Nanobody recognition of a hemerythrin-like domain

A glutamate set between two others on a helix was the most distinctive residue of this site, on a hemerythrin-like domain-containing protein from Sinorhizobium. Nonpolar side chains, a serine and an aspartate lay nearby. Every structure and binding effect described here came from computation rather than measurement.

Target sequence: MTRQQRAVVWAKPAKEVARRLHPHFVREEEFALPPLSLLGALATGKLAPGMTDVLALTDRLEAELSGMLGEHKEIVAALGDLVAAVKAENMPKYTVFAQKLVLHARTEEEVLYPAAILVGHYVKRVLGR

Starting nanobody: QVQLVETGGGLVQTGGSLRLSCKASGRTFGLSALGWFRQAPGKERDFVAKIGIFYGFITYADSVKGRFTISRDNASNMVYLLMNNLKPEDTAVYYCAALIGGFGGGRPSDSNAYWGQGTQVTVSS

Predicted starting complex, target first:
């Protein structure tokens, strides 16, 4: 394959990754990550009535969790396609990018989403209904 | 409670520019984005632009893409809307908003947004 043909081969997988990431990140900003902003205050025992604002977001995260995990699977698959396409090109920056995003997705699944859900449960118990 | 105060509205000719500013102060929890909405006389409040808190992702309404620019200064708790190439159709009261969650398939309600008092923008022919 020529250099131009190889560049075309990985350009499509890279664009596909970006296309899937953007709407997923928008959803994370909307409801999945904002509850984590309470952690500093909650860790020191500080409570405020306004913290119940987060419950709409944590309820939504619980309801949509399987969808968020499904989006992660699709993103990871697209990243695998990108890595496969660029391996013959010796382009390590795209492989490192993919590895960081996979780690980020695992960290969300194993730590951040559960922590956000726990924030919601805790706030319900101590402040809310 | 978050308090939002808009400034920078006024009268401008078609093709002109204005920069709106919004000072966000007070306490919010679980804030997803800051944004701008507008309401023309007799119409519902319409989305203009938003910027996400965590990643900084920017979204524009199609009607303003390429003409309007939203930006945020975290140090001063300011959010801005630079409006270029203004048209008479842009005439409205512009509201700063602090958003909790997304649009939910449409427009945010009072239960998922905090609103400023609004600033009038009038674009003359």

Both chains were numbered sequentially, without an antibody numbering scheme. All mutations were in the binder. Each mutant was made from, and compared with, the current lead, initially the starting nanobody.

1. F29V/S32K changed CDR1, where F29 lay against target L38, A48, G50 and M51, and S32 hydrogen-bonded to the target backbone at E29 and E30. For this mutant, predicted binding was much lower. No reliable pose emerged. Valine may have covered too little of the nonpolar patch, or lysine may have been too long to replace serine.

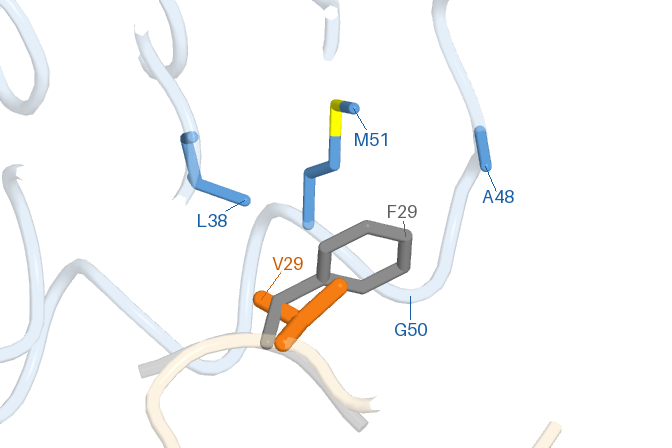
F29V beside target L38, A48, G50 and M51, with the old side chain gray, the new one orange and target residues blue. Here and below, any dashes link polar atoms that lie close in one sampled model; a bond that most other predictions lack is treated as absent in the text.

2. I53S replaced a CDR2 isoleucine that only grazed target E29. The predicted interaction with the target suffered. Serine brushed target E29 and P34, while binder F29 left target A48 and G50, and binder S32 lost its bond to the target E30 backbone. The harm therefore seemed indirect, perhaps transmitted between loops.

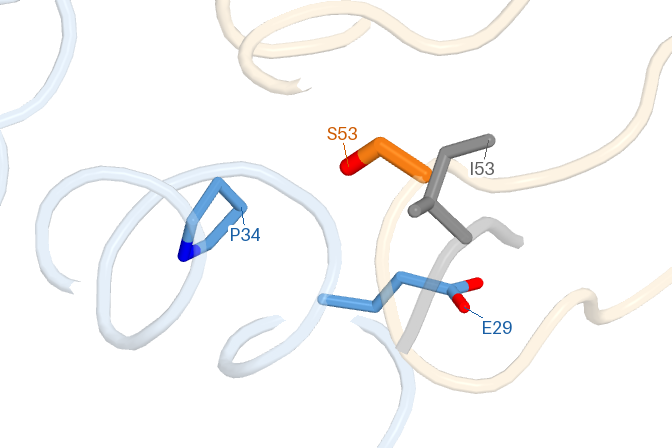
I53S near target E29 and P34.

3. F54L/G101Y altered F54, which rested on target L33 and P34, and G101 in CDR3, which shared a backbone hydrogen bond with target E30. The variant showed greatly reduced predicted binding. It could not be placed with confidence. A tyrosine ring may have crowded the close backbone approach, although F54L could also have contributed.

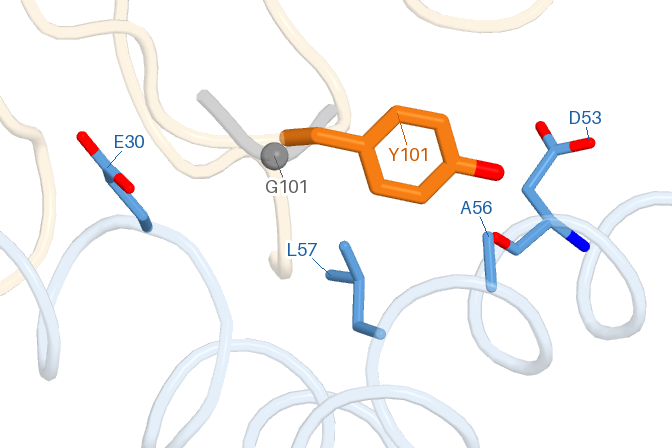
G101Y, overlaid on the earlier pose, with target E30, D53, A56 and L57.

4. R27Y/I53S/F103G replaced R27 and I53, in marginal contact with target A48 and E29 respectively, and F103, which had no lasting target contact. The predicted change in binding was an increase, and this mutant became the current lead. The pose shifted. Y27 settled against target L38, A41, A48 and M51, largely taking over from binder F29, and binder L31 gained target D53, V54 and L57. An aromatic ring plausibly suited this nonpolar patch better than arginine, but its effect was not isolated. I53S, unfavorable alone earlier, was carried forward with the others.

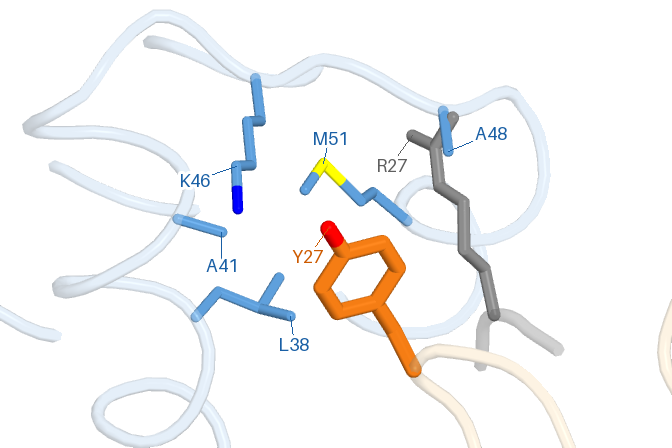
R27Y with target L38, A41, A48 and M51, the old binder overlaid on the new pose.

5. T28K/G104F changed T28, which skimmed target D53, and binder G104, which had no stable partner. Here the mutations sharply lowered predicted binding. Neither new side chain held a contact, despite lysine's charge being complementary to aspartate. Binder Y27 lost target L38, A41 and M51, while binder F29 returned to L38 and M51, suggesting that the new CDR1 arrangement had partly come undone.

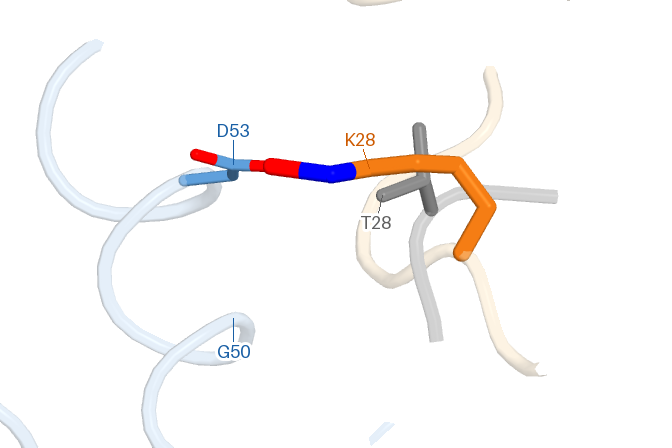
T28K near target G50 and D53.

6. T28K/G52S/G101E involved three lightly engaged residues: T28 near target D53, G52 near target E29, and G101 near target E30, L57 and R60. When these mutations entered the binder, predicted affinity fell steeply. No dependable pose was found. Glutamate may have been repelled by target E30, but either accompanying mutation could also have been responsible.

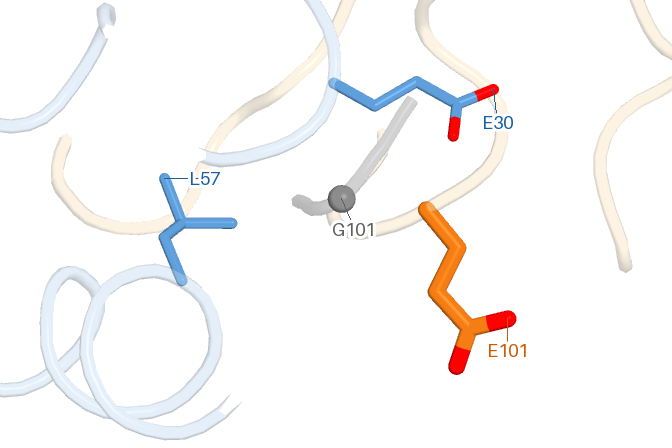
G101E, overlaid on the earlier pose, with target E30 and L57.

7. G101A/G104D gave side chains to two CDR3 glycines, the first bordering target E30, L57 and R60, the second without a steady contact. For this pair, predicted binding was far lower. The A101 backbone hydrogen-bonded to target R60, and D104 found no partner. Binder L31 and I100 lost target L57, and binder F57 lost target H22. The loop may have needed glycine's flexibility, or aspartate may have been unwelcome near this acidic surface.

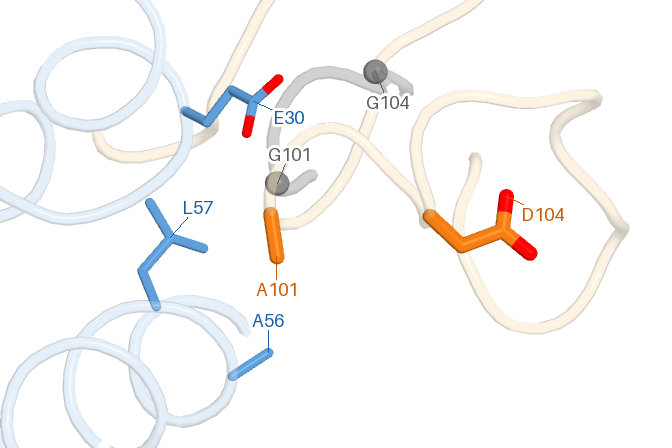
G101A and G104D with target E30, A56 and L57.

8. T28S/Y55H changed T28, at the fringe of target D53, and Y55, which lay against target F25, E29 and L33 and hydrogen-bonded to E28 and, through its backbone, to E29. The modelled interaction suffered. H55 kept those bonds and S28 added one to target D53, but H55 no longer reached target L33, and binder F57 lost target H22. The added polar contact apparently did not repay the lost packing.

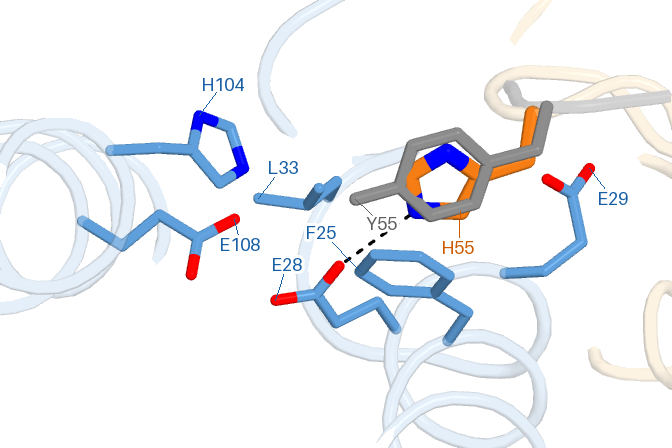
Y55H among target F25, E28, E29, L33, H104 and E108.

9. F54V shrank a CDR2 residue that leaned on target L33 and bonded through its backbone to target E29. The variant showed improved predicted binding and became the current lead. Valine kept the bond and nestled against target E29, L33 and P34. The binder G104 backbone also bonded to target E29, although binder L31 lost target L57. The compact, branched side chain probably let the loops seat more closely around the glutamate.

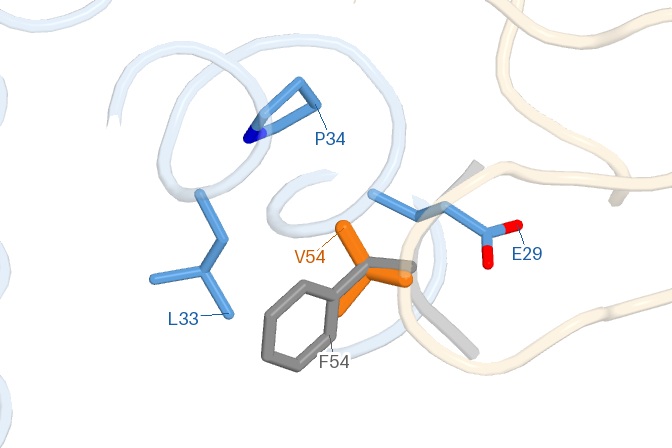
F54V beside target E29, L33 and P34.

10. T28I/Y55F replaced T28, still scarcely touching target D53, and removed the hydroxyl from Y55, which hydrogen-bonded to target E28 while its ring met F25, E29 and L33. The computed change in binding was an increase, and both mutations passed into the current lead. F55 gave up the E28 bond but kept the packing and its backbone bond to target E29, so the ring seemed to matter more than the hydroxyl. I28 remained peripheral. Neighboring Y27 lost target A41 but gained hydrogen bonds to target D53 and the G50 backbone. Either mutation could have supplied the benefit.

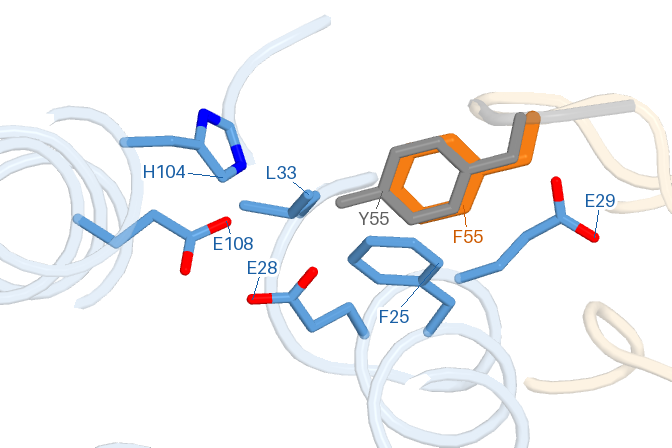
Y55F among target F25, E28, E29, L33, H104 and E108.

11. L31G/G56V/F57S changed L31, which contacted target P34, S37, D53, V54 and L57, together with G56 and F57, whose backbones bonded to target E29. The F57 ring also covered target H22, F25 and V26. Here the mutations greatly lowered predicted binding. No convincing pose remained. Nonpolar surface had been stripped from two loops and bulk added beside the glutamate, any of which might have disrupted the fit.

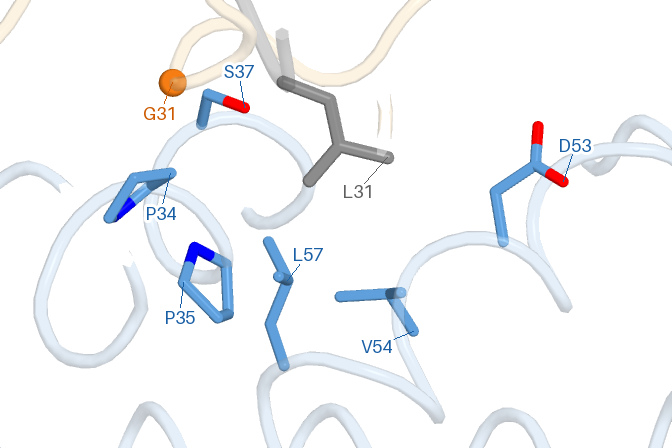
L31G, overlaid on the earlier pose, with target P34, S37, D53, V54 and L57.

12. V54T/G101L replaced V54, seated against target E29, L33 and P34, and G101, which just reached target E30 and L57. With these mutations in the binder, predicted affinity fell. T54 lost target P34, while L101 pressed against target E30 and made a backbone bond to R60. Backbone bonds from binder L31 to target S37 and binder G104 to target E29 disappeared. Threonine may have been too polar, or leucine may have displaced CDR3.

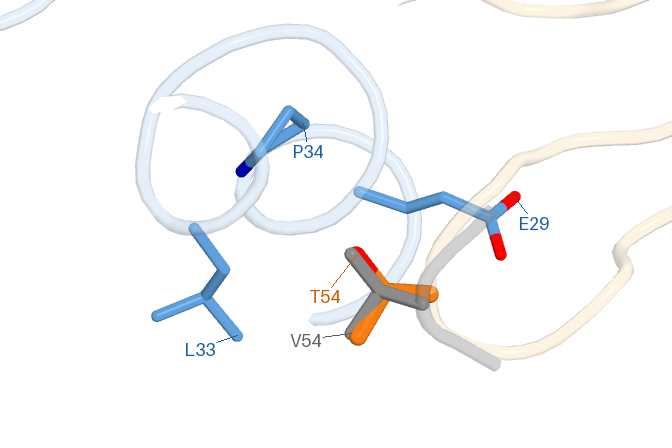
V54T beside target E29, L33 and P34.

13. Y114L removed a CDR3 tyrosine that both lay against target D53 and hydrogen-bonded to it. For this single mutation, predicted binding was much lower. Leucine hardly reached the aspartate, and binder L31 and G104 again lost their backbone bonds to target S37 and E29. Tyrosine's length and hydroxyl probably secured a contact that steadied the wider interface.

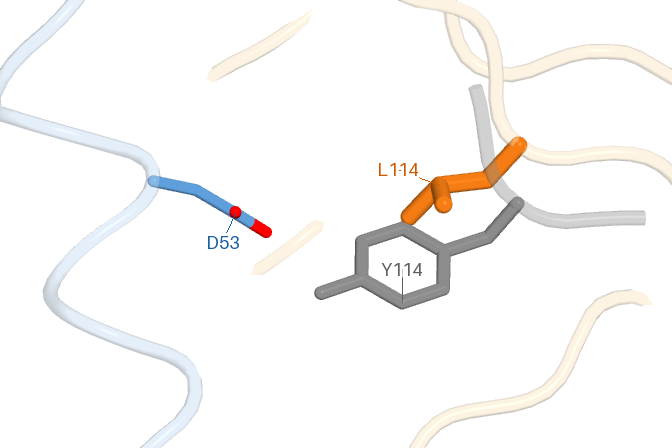
Y114L near target D53.

14. Y27R/F55Y/G103F restored three starting residues. Y27 had covered target L38, A48, G50 and M51, F55 had met target F25, E29 and L33, and G103 had brushed target E29 and E30. The predicted interaction suffered severely. No trustworthy pose was obtained, although the starting nanobody had accommodated all three residues. Their effects evidently depended on the surrounding sequence.

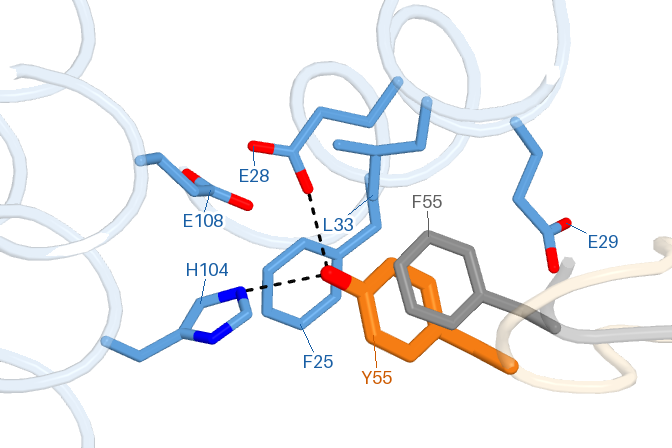
F55Y with target F25, E28, E29, L33, H104 and E108.

15. Y27L/I100F/G103S changed Y27 on its nonpolar patch, I100 against target D53 and L57, and G103 at the edge of target E29 and E30. The variant showed reduced predicted binding. F100 kept the isoleucine's partners and S103 remained marginal, but L27 made no lasting contact. Binder I28 moved onto target L38, G50 and M51, and binder G30 and L31 lost their backbone bonds to target S37. CDR1 appeared to have slipped, possibly for want of an aromatic anchor.

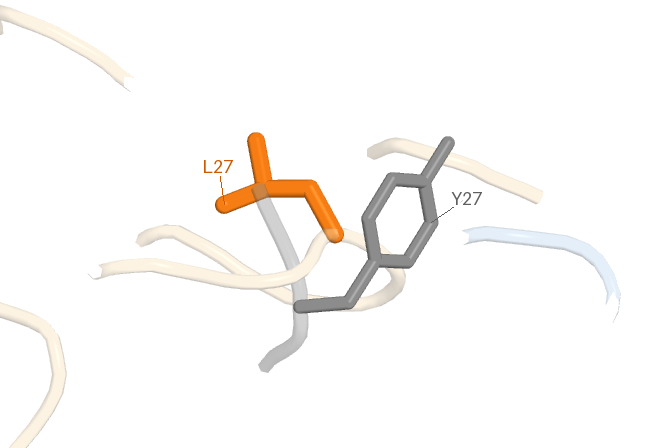
Y27L, with the old binder overlaid on the new pose and no target residue close enough to draw.

16. Y27W enlarged the ring that covered target L38, A48, G50 and M51, and removed the hydroxyl from a residue hydrogen-bonded to target D53 and the G50 backbone. The predicted change in binding was negligible, and the current lead was retained. Tryptophan covered the same patch without those bonds. They were either of modest value or offset by the broader ring.

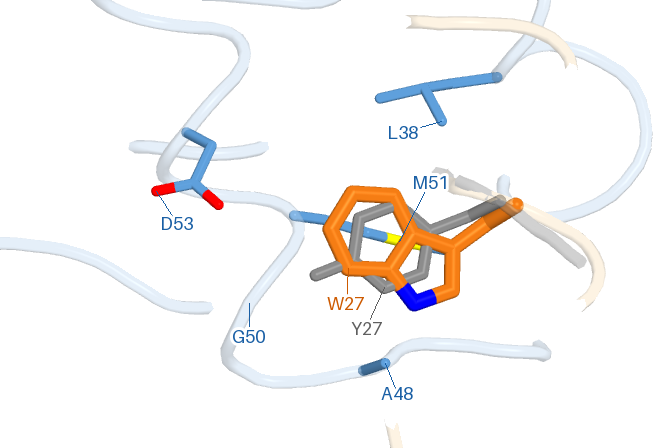
Y27W with target L38, A48, G50, M51 and D53.

17. G30I added a branched side chain to a CDR1 glycine whose backbone hydrogen-bonded to target S37. Here the mutation lowered predicted binding. Isoleucine touched the serine but lost that bond. Binder L31 gained target L38, while binder Y27 lost target G50 and its bond to D53. The added bulk probably pushed the loop out of position.

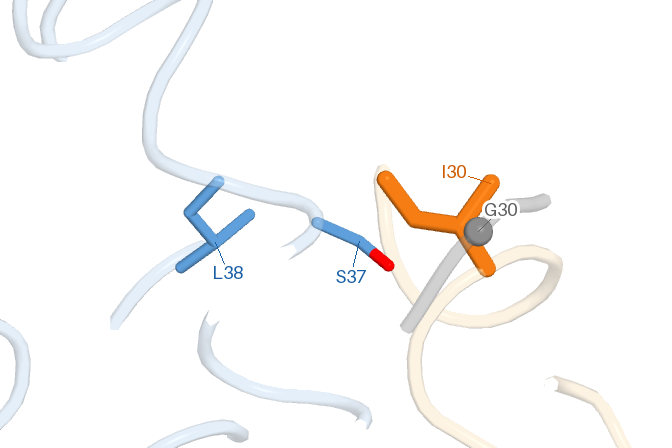
G30I beside target S37 and L38.

The best design overall was mutant 10, carrying R27Y/T28I/I53S/F54V/Y55F/F103G. Its interface was modelled with confidence, and its predicted binding was far better than that of the starting nanobody.

Final nanobody: QVQLVETGGGLVQTGGSLRLSCKASGYIFGLSALGWFRQAPGKERDFVAKIGSVFGFITYADSVKGRFTISRDNASNMVYLLMNNLKPEDTAVYYCAALIGGGGGGRPSDSNAYWGQGTQVTVSS

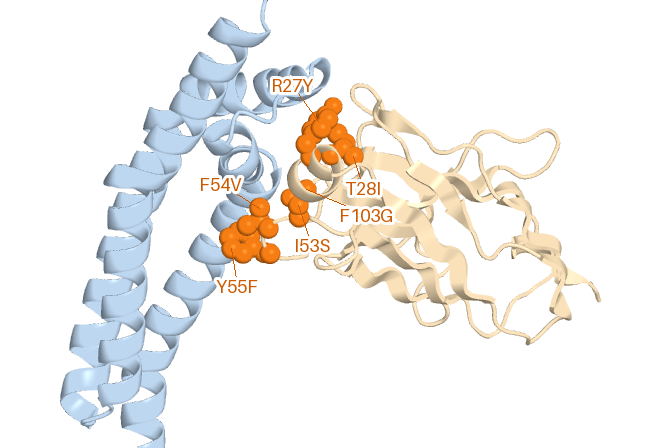
The final complex, with the target pale blue, the binder pale orange and side chains differing from the start as orange spheres.

The predictions favored surrounding target E29 with backbone hydrogen bonds from binder positions 54 to 57 and 104. Beside these, they favored compact valine at 54 against target L33 and P34, and phenylalanines at 55 and 57 along the helix bearing target F25. In CDR1, they favored tyrosine or tryptophan at 27 over target L38, A48, G50 and M51, glycine at 30 against target S37, and leucine at 31 between target P34, V54 and L57. Target D53 was best served by binder Y114, with nonpolar I100 alongside.

The predictions disfavored bulk at binder position 30 and leucine at 114. Every mutant that replaced binder glycine 101 or 104, introduced a charged residue, or made position 54, 55 or 57 more polar also fared worse, although these mutations always came with others. Despite the site's acidity, the modelled gains came with nonpolar packing and close backbone contact rather than added positive charge.